Q: The target is a VOC family protein from Actinomycetes: MSLDAKMITVDCAEPRKLAAWWAEVLDTEIAQDFGGEFVIVGAQPLVLGFQHVPEPRQVKNRVHVDFHTEDRPTEVDRLVELGASVVGEHSAGPLTWTVLRDPEGNEFCVAG

The starting antibody Fv, numbered sequentially along each chain: VH: EVKLLESGGGLVKPGGSLKLSCTASGITSSKYFASWVRQIPEKRLEWVASILNNGQKFYPDSVAGRFTISRDNVRNILYLQMSSLRSEDTALYYCARGSNLDYWGQGTLVTVSS VL: DIVMTQAAFSNPVTLGTSASISCRSTKSLLFRNGANVLYWYLQKPGQSPQLLIYQGSNLFSGVPNRFSSSGSGTDFTLRISRVEAEDVGVYYCAQLLIFSSTFGGGTKLEIK

Computed backbone of the complex, before any changes:
């Protein structure tokens, strides 16, 4: 018996809005929408879920998604144009990545 | 009007392969969730594959590793490649579109028999 | 992993009266944040299935409002008021989620 990861769920204030933003970012679509209380976006290898919670985000996320792309500077510029904000850029050996926030302030990384 | 038409069914021996196709008309976007569902006559329906427009695929354990769903978004064709076929795969195979399985074709019969 | 159970036949009804069709699941169909993943389909003789009810109790476009679904958790009932001759067929309940979907065995509507 083993665990199979299926979905990453993001707690958020406005699931439909955040899901639509991520669908545009990832060039995909909303796969299921349960009355705006829970929304699923197609993403690989795991789908993204967006769950309404009444609590505001109070601290940085302790889990975030790391993406890879072939042209990080160009992709970061595109993400900022779409409404992301840059937190910083980091390097470790041959790896360089940018930390960003989505429109609800959730951190994620783009490497490449 | 949405119309879905399956084809490619037929008789095949156990261990064999078959590729099903489903054409769609009346859908102006390729972004809809697309699925294959099968039915043994007068028995239950069984979901066997789904695909998103970005190519992400989902299967139940009963067919995982044996069936491959794919799509041609330009031609608006959905495919099901079946391999390592077994007698329990005998069924009428429907394609369906929409995340609620909103629209269904008429089905194509696959018979797996010695 | 979820099993959906239906009786093979409904209680017989007279045309113009109401009918009820039961469905049970081995696990709750209340998904994240109260999302309901219950669906109902009708398969008329010689036809493919057609959607009646999605995500708990929502009528699909074009379905008469004499169809309704009630229940929660693991027990659900499709109700047909004023049964008509064209309602004859097999009714399937289903649990649909993007990564896992299952159907009940179907209930044939019996008319006296």
């Amino acid at each position: 018996m083993s665990l199979d990861a299926k979905m990453i769920t993001v707690d958020c204030a406005e699931p439909r809005k955040l899901a639509a933003w991520w669908a545009e970012v990832l060039d995909t679509e909303i796969a299921q929408d349960f009355g705006g209380e829970f929304v699923i976006v197609g993403a690989q290898p795991l789908v993204l879920g967006f769950q309404h919670v009444p609590e505001p985000r109070q601290v940085k996320n302790r889990v975030h998604v790391d993406f890879h792309t072939e042209d990080r500077p160009t992709e970061v510029d595109r993400l900022v144009e779409l409404g992301a904000s840059v937190v910083g850029e980091h390097s470790a050996g041959p790896l360089t990545w940018t930390v960003l926030r989505d429109p609800e302030g959730n951190e994620f990384c783009v490497a490449g | 009007e949405v119309k879905l038409l399956e084809s490619g069914g037929g008789l095949v021996k156990p261990g064999g392969s078959l590729k099903l196709s489903c054409t769609a008309s009346g859908i102006t976007s390729s972004k809809y969730f697309a699925s294959w569902v099968r039915q043994i006559p007068e028995k239950r329906l069984e979901w066997v594959a789904s695909i998103l427009n970005n190519g992400q695929k989902f299967y139940p354990d009963s067919v995982a590793g044996r069936f491959t769903i794919s799509r041609d978004n330009v031609r608006n064709i959905l495919y099901l490649q079946m391999s390592s076929l077994r007698s329990e795969d005998t069924a009428l195979y429907y394609c369906a579109r929409g995340s609620n399985l909103d629209y269904w074709g008429q089905g194509t019969l696959v018979t797996v028999s010695s | 992993d979820i099993v959906m159970t239906q009786a093979a036949f409904s209680n017989p009804v007279t045309l113009g009266t109401s009918a009820s069709i039961s469905c049970r699941s081995t696990k709750s169909l209340l998904f994240r944040n109260g999302a309901n993943v219950l669906y109902w389909y009708l398969q008329k003789p010689g036809q493919s299935p057609q959607l009646l009810i999605y995500q708990g109790s929502n009528l699909f476009s074009g379905v008469p409002n004499r169809f309704s679904s009630s229940g929660s958790g693991t027990d659900f009932t499709l109700r047909i008021s004023r049964v008509e001759a064209e309602d004859v067929g097999v009714y399937y309940c289903a649990q649909l989620l993007i990564f896992s979907s299952t159907f009940g065995g179907g209930t044939k509507l019996e008319i006296k």

A: All structures and binding effects here are computed estimates that would need confirming by experiment.

Q: Is VH glycine 55 to serine, with VL phenylalanine 99 to glutamate, an upgrade?

A: No, a large predicted downgrade. VL Phe99 in CDR-L3 lies against target Lys6 and Met7, while VH Gly55 in CDR-H2 only grazes target Gln44. The variant has no reliable pose. Replacing a contacting ring with a charge may be costly, but either mutation could be responsible.

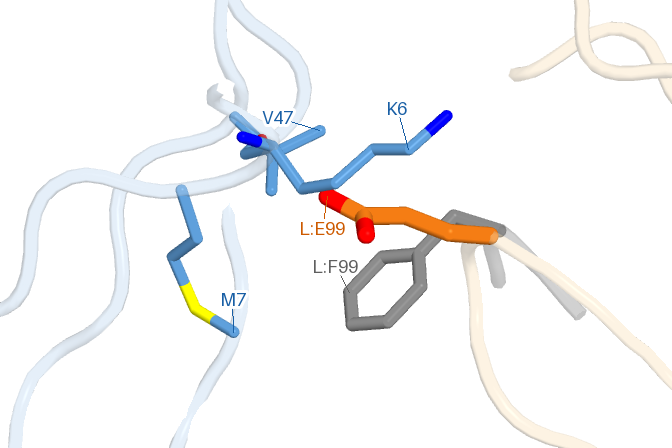
VL phenylalanine 99 to glutamate, overlaid on the earlier pose near target Lys6, Met7 and Val47, with the old side chain gray, the new orange and target residues blue. The close-ups each come from a single predicted structure, whose polar contacts are dashed; the text goes by what most predictions agree on, which may be fewer bonds.

Q: Does VH tyrosine 32 to leucine, with VL asparagine 36 to proline, improve binding?

A: No, predicted binding is neither better nor worse. The original residues, in CDR-H1 and CDR-L1, only brush target Glu29 and Phe34 respectively, and their replacements make no lasting contact. VH Asn53 gains a hydrogen bond to target Glu29 while VL Asn33 loses its bonds to target Glu37, so gains and losses may cancel.

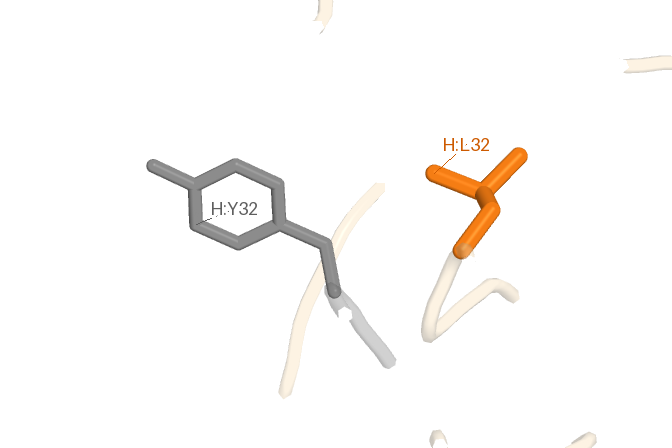
VH tyrosine 32 to leucine, with the old binder overlaid on the new pose and no target residue close enough to draw.

Q: I only have budget for variants that improve binding. Does VH leucine 101 to phenylalanine qualify?

A: It doesn't; predicted binding goes down. This CDR-H3 leucine has no stable contact with the target, yet phenylalanine leaves the pose uncertain. The contacts don't explain why.

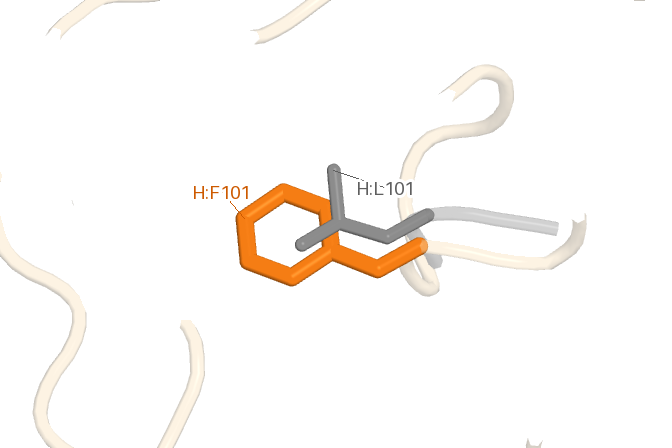
VH leucine 101 to phenylalanine, with no target residue close enough to draw.

Q: Is VL arginine 32 to asparagine, with VL phenylalanine 99 to aspartate, harmful or helpful?

A: Very harmful, by prediction. VL Arg32 in CDR-L1 hydrogen-bonds to target Thr9 and rests on Phe38, which the shorter asparagine may not reach. Aspartate again replaces the ring beside target Lys6 and Met7 with an acid. No dependable pose emerges, and the two effects can't be separated.

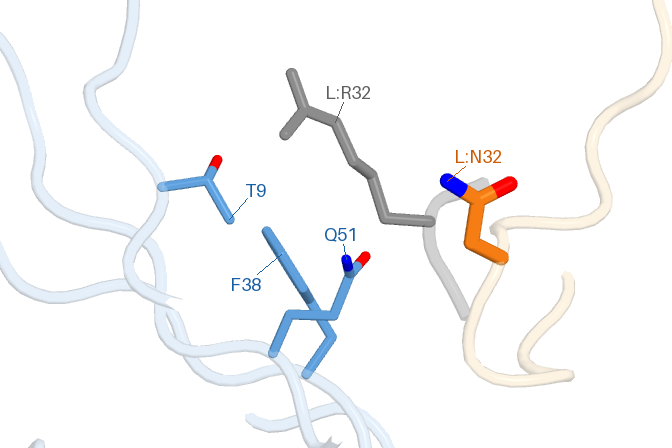
VL arginine 32 to asparagine, overlaid on the earlier pose near target Thr9, Phe38 and Gln51.

Q: Could VL alanine 35 to isoleucine cost the binder some of its grip?

A: No, the modelled grip stays about as before. Isoleucine keeps this CDR-L1 position's contact with target Phe34 and also reaches Glu37. There seems to be room for a larger nonpolar group, but little reward, so the starting design stays.

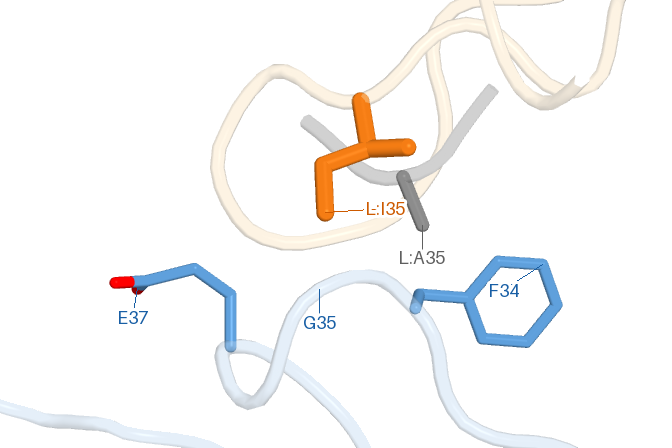
VL alanine 35 to isoleucine, with target Phe34, Gly35 and Glu37.

Q: Does VL alanine 35 to serine outperform the best design so far?

A: No, it is predicted to underperform badly. Alanine's methyl group touches target Phe34, whereas serine yields no trustworthy pose. Since isoleucine is tolerated, polarity is a likelier problem than size: a hydroxyl may lack a partner against that ring.

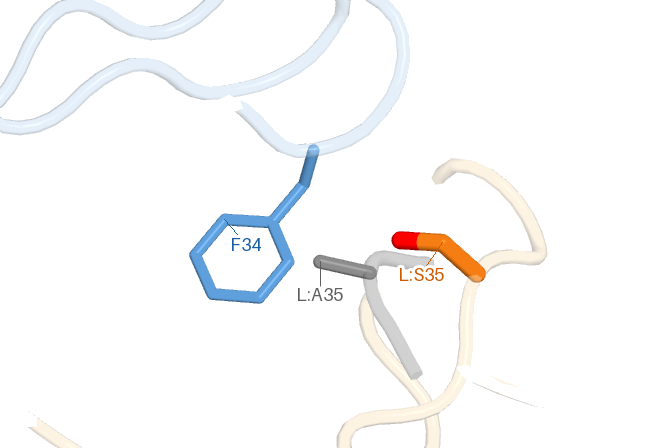
VL alanine 35 to serine, overlaid on the earlier pose near target Phe34.

Q: Is VH phenylalanine 33 to threonine, with VH phenylalanine 58 to tryptophan, an upgrade?

A: Yes, a large predicted upgrade, and both mutations carry forward. VH Thr33 in CDR-H1 skims target Glu29 and Ala31, just as phenylalanine does. VH Trp58 in CDR-H2 keeps the contact with target Val47, perhaps covering it better with its broader ring. Nearby, VH Gln56 adds a hydrogen bond to the backbone of target Leu46. Neither mutation can take the credit alone.

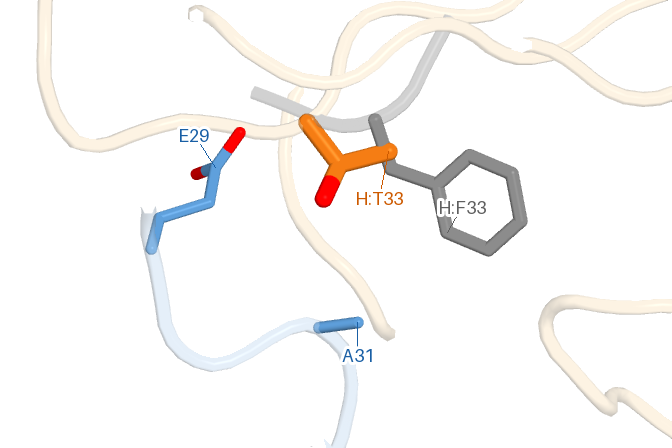
VH phenylalanine 33 to threonine, with target Glu29 and Ala31.

Q: Does VH glutamine 56 to leucine represent an improvement?

A: No, a severe predicted regression. This CDR-H2 glutamine lies along target Gln44 and hydrogen-bonds to the backbone of Ala43 and Leu46. Leucine's side chain cannot make such bonds, which probably explains why the variant finds no convincing pose.

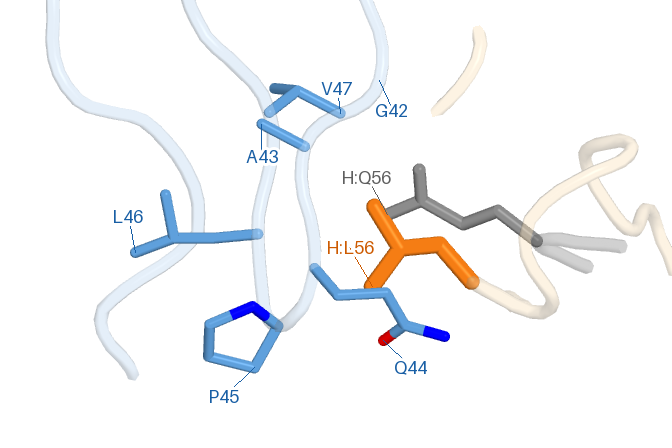
VH glutamine 56 to leucine, with the target stretch from Gly42 to Val47.

Q: Does VH asparagine 54 to threonine, with VL phenylalanine 31 to glutamate, earn a place in my budget?

A: It doesn't; predicted binding falls sharply. VH Asn54 in CDR-H2 touches target Thr28 and shares a backbone hydrogen bond with Gln44. VL Phe31 in CDR-L1 sits against target Phe34 and Phe38. The variant's placement is unresolved. A charge against those rings looks unfavorable, though the branched threonine may contribute.

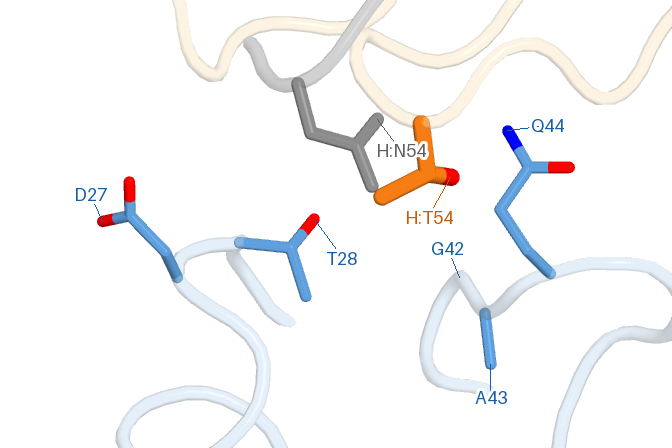
VH asparagine 54 to threonine, with target Asp27, Thr28 and Gly42 to Gln44.

Q: Is VH tyrosine 32 to phenylalanine, with VL glycine 34 to valine, harmful or helpful?

A: Helpful, by prediction, so both join the best design so far. In CDR-L1, valine reaches target Glu37 where glycine has no steady contact, although neighboring VL Asn33 loses its hydrogen bonds to that residue. VH Tyr32's backbone hydrogen bond with target Glu29 gives way to a glancing touch from phenylalanine. Valine's added surface may outweigh these losses, but its effect isn't isolated.

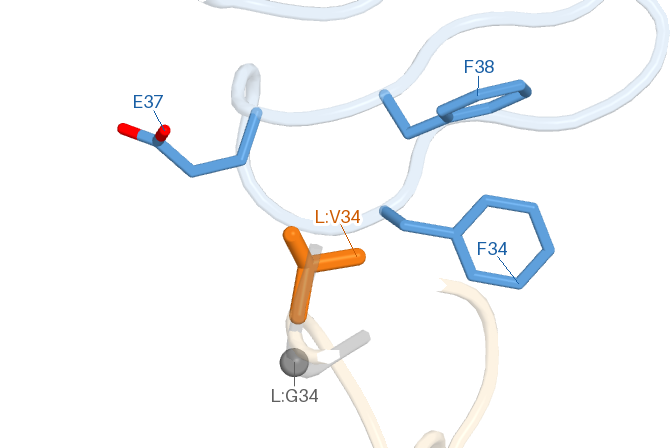
VL glycine 34 to valine, with target Phe34, Glu37 and Phe38.

Q: Could VH glutamine 56 to isoleucine, with VH serine 99 to asparagine, weaken the grip?

A: Yes, the modelled grip loosens. Isoleucine touches target Ala43 and Gln44 but forfeits glutamine's hydrogen bonds. In CDR-H3, asparagine trades serine's contact with target Gln32 for hydrogen bonds to the backbone of Ile30 and Ala31. Given the leucine result, losing VH Gln56 is the likelier cause.

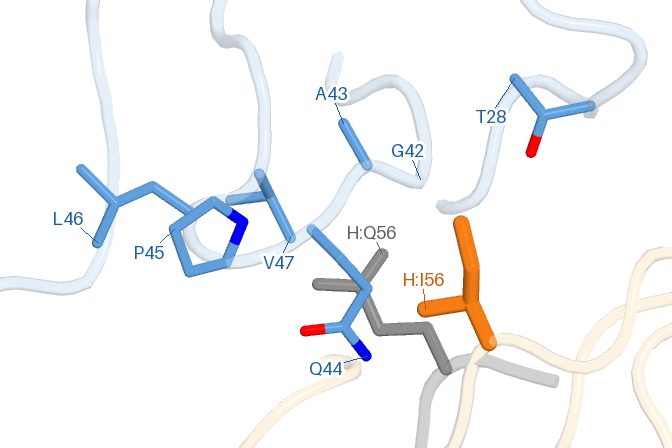
VH glutamine 56 to isoleucine, with target Thr28 and Gly42 to Val47.

Q: Does VL leucine 96 to asparagine outperform the best design so far?

A: No, it is predicted to underperform. Either residue at this CDR-L3 position makes a backbone hydrogen bond with target Gln32. The losses appear farther off: VH Asn54 leaves target Thr28, and VH Gln56 loses its bond to target Leu46. The leucine may therefore help indirectly, by supporting the binding loops.

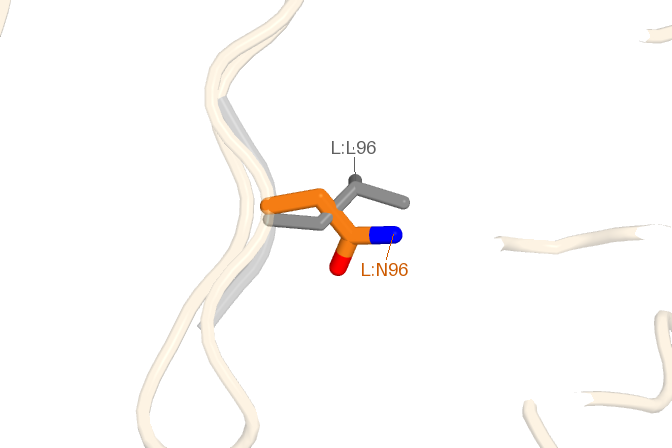
VL leucine 96 to asparagine, with no target residue close enough to draw.

Q: Is VH lysine 31 to glutamine, with VL valine 37 to tryptophan, an upgrade?

A: No, a steep predicted downgrade. VH Lys31 in CDR-H1 now forms a salt bridge with target Asp27; neutral glutamine loses it and merely grazes Glu29. Tryptophan keeps valine's CDR-L1 contact with target Phe34. The lost charge pair could be to blame, as could the added bulk.

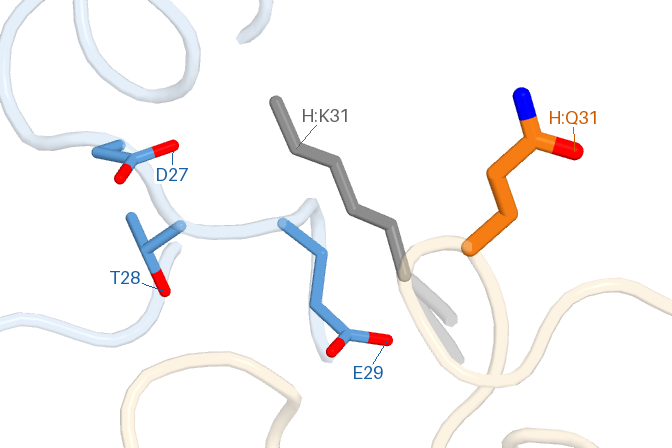
VH lysine 31 to glutamine, with target Asp27, Thr28 and Glu29.

Q: Does VH lysine 31 to tyrosine, with VH leucine 52 to asparagine, improve binding?

A: No, a major predicted regression. Tyrosine also removes the charge that pairs with target Asp27, while asparagine puts a polar group where the CDR-H2 leucine nestles against target Glu29 and Ala31. No credible pose remains, and either change may matter.

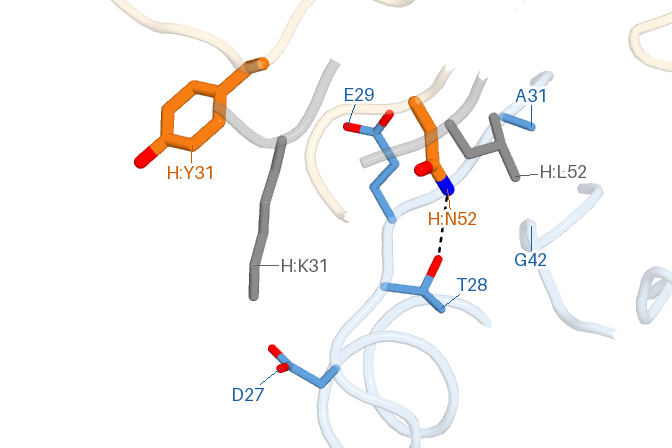
VH leucine 52 to asparagine and VH lysine 31 to tyrosine, with target Asp27 to Glu29, Ala31 and Gly42.

Q: Does VH asparagine 53 to phenylalanine qualify for my budget?

A: It qualifies; predicted binding goes up, and the mutation is kept. This CDR-H2 position retains its backbone hydrogen bond with target Glu29, and the ring adds contact with Asp27 and Thr28. VH Thr33 also gains a hydrogen bond to target Glu29, and VH Lys31 now touches target Thr28. The ring probably covers more of this loop without disturbing its polar partners.

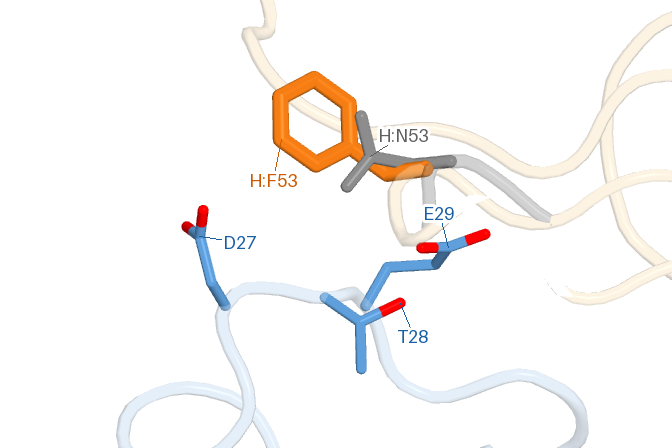
VH asparagine 53 to phenylalanine, with target Asp27, Thr28 and Glu29.

Q: Which design is best overall?

A: That one, predicted to bind far better than the start. It carries VH Phe32, Thr33, Phe53 and Trp58, plus VL Val34: VH: EVKLLESGGGLVKPGGSLKLSCTASGITSSKFTASWVRQIPEKRLEWVASILFNGQKWYPDSVAGRFTISRDNVRNILYLQMSSLRSEDTALYYCARGSNLDYWGQGTLVTVSS VL: DIVMTQAAFSNPVTLGTSASISCRSTKSLLFRNVANVLYWYLQKPGQSPQLLIYQGSNLFSGVPNRFSSSGSGTDFTLRISRVEAEDVGVYYCAQLLIFSSTFGGGTKLEIK

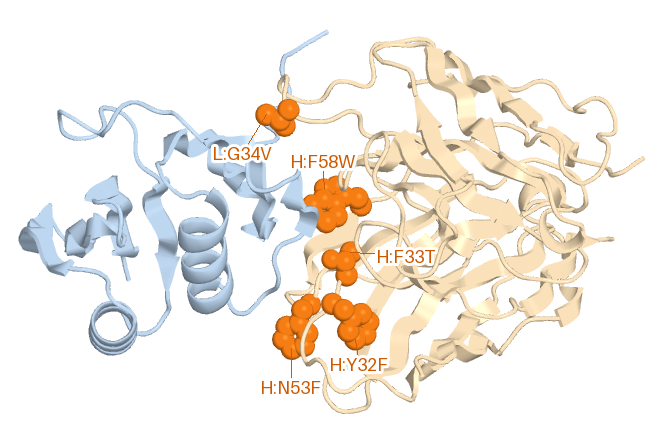
The final complex, with the target pale blue, the binder pale orange and side chains that differ from the start as orange spheres.

Q: What does this target want from a binder?

A: Along the target's Asp27 to Glu29 loop, the predictions favor an aromatic ring at VH 53. The best design also has positive VH Lys31, hydrogen-bonding VH Thr33 and nonpolar VH Leu52 there, though none is tested alone. Target Ala43 and Leu46 appear to want the amide of VH Gln56, with VH Trp58 alongside on target Val47.

Around target Phe34 and Phe38, the predictions favor nonpolar surface: a ring at VL 31, alanine or isoleucine at VL 35, and valine at VL 37. VL Val34 meets target Glu37, VL Arg32 bonds to target Thr9, and VL Phe99 covers target Lys6 and Met7.

The predictions argue against serine at VL 35, aliphatic replacements for VH Gln56, phenylalanine at VH 101 and asparagine at VL 96. On the weaker evidence of paired mutations, they also discourage acids at VL 31 or VL 99, and removing the charge at VH 31.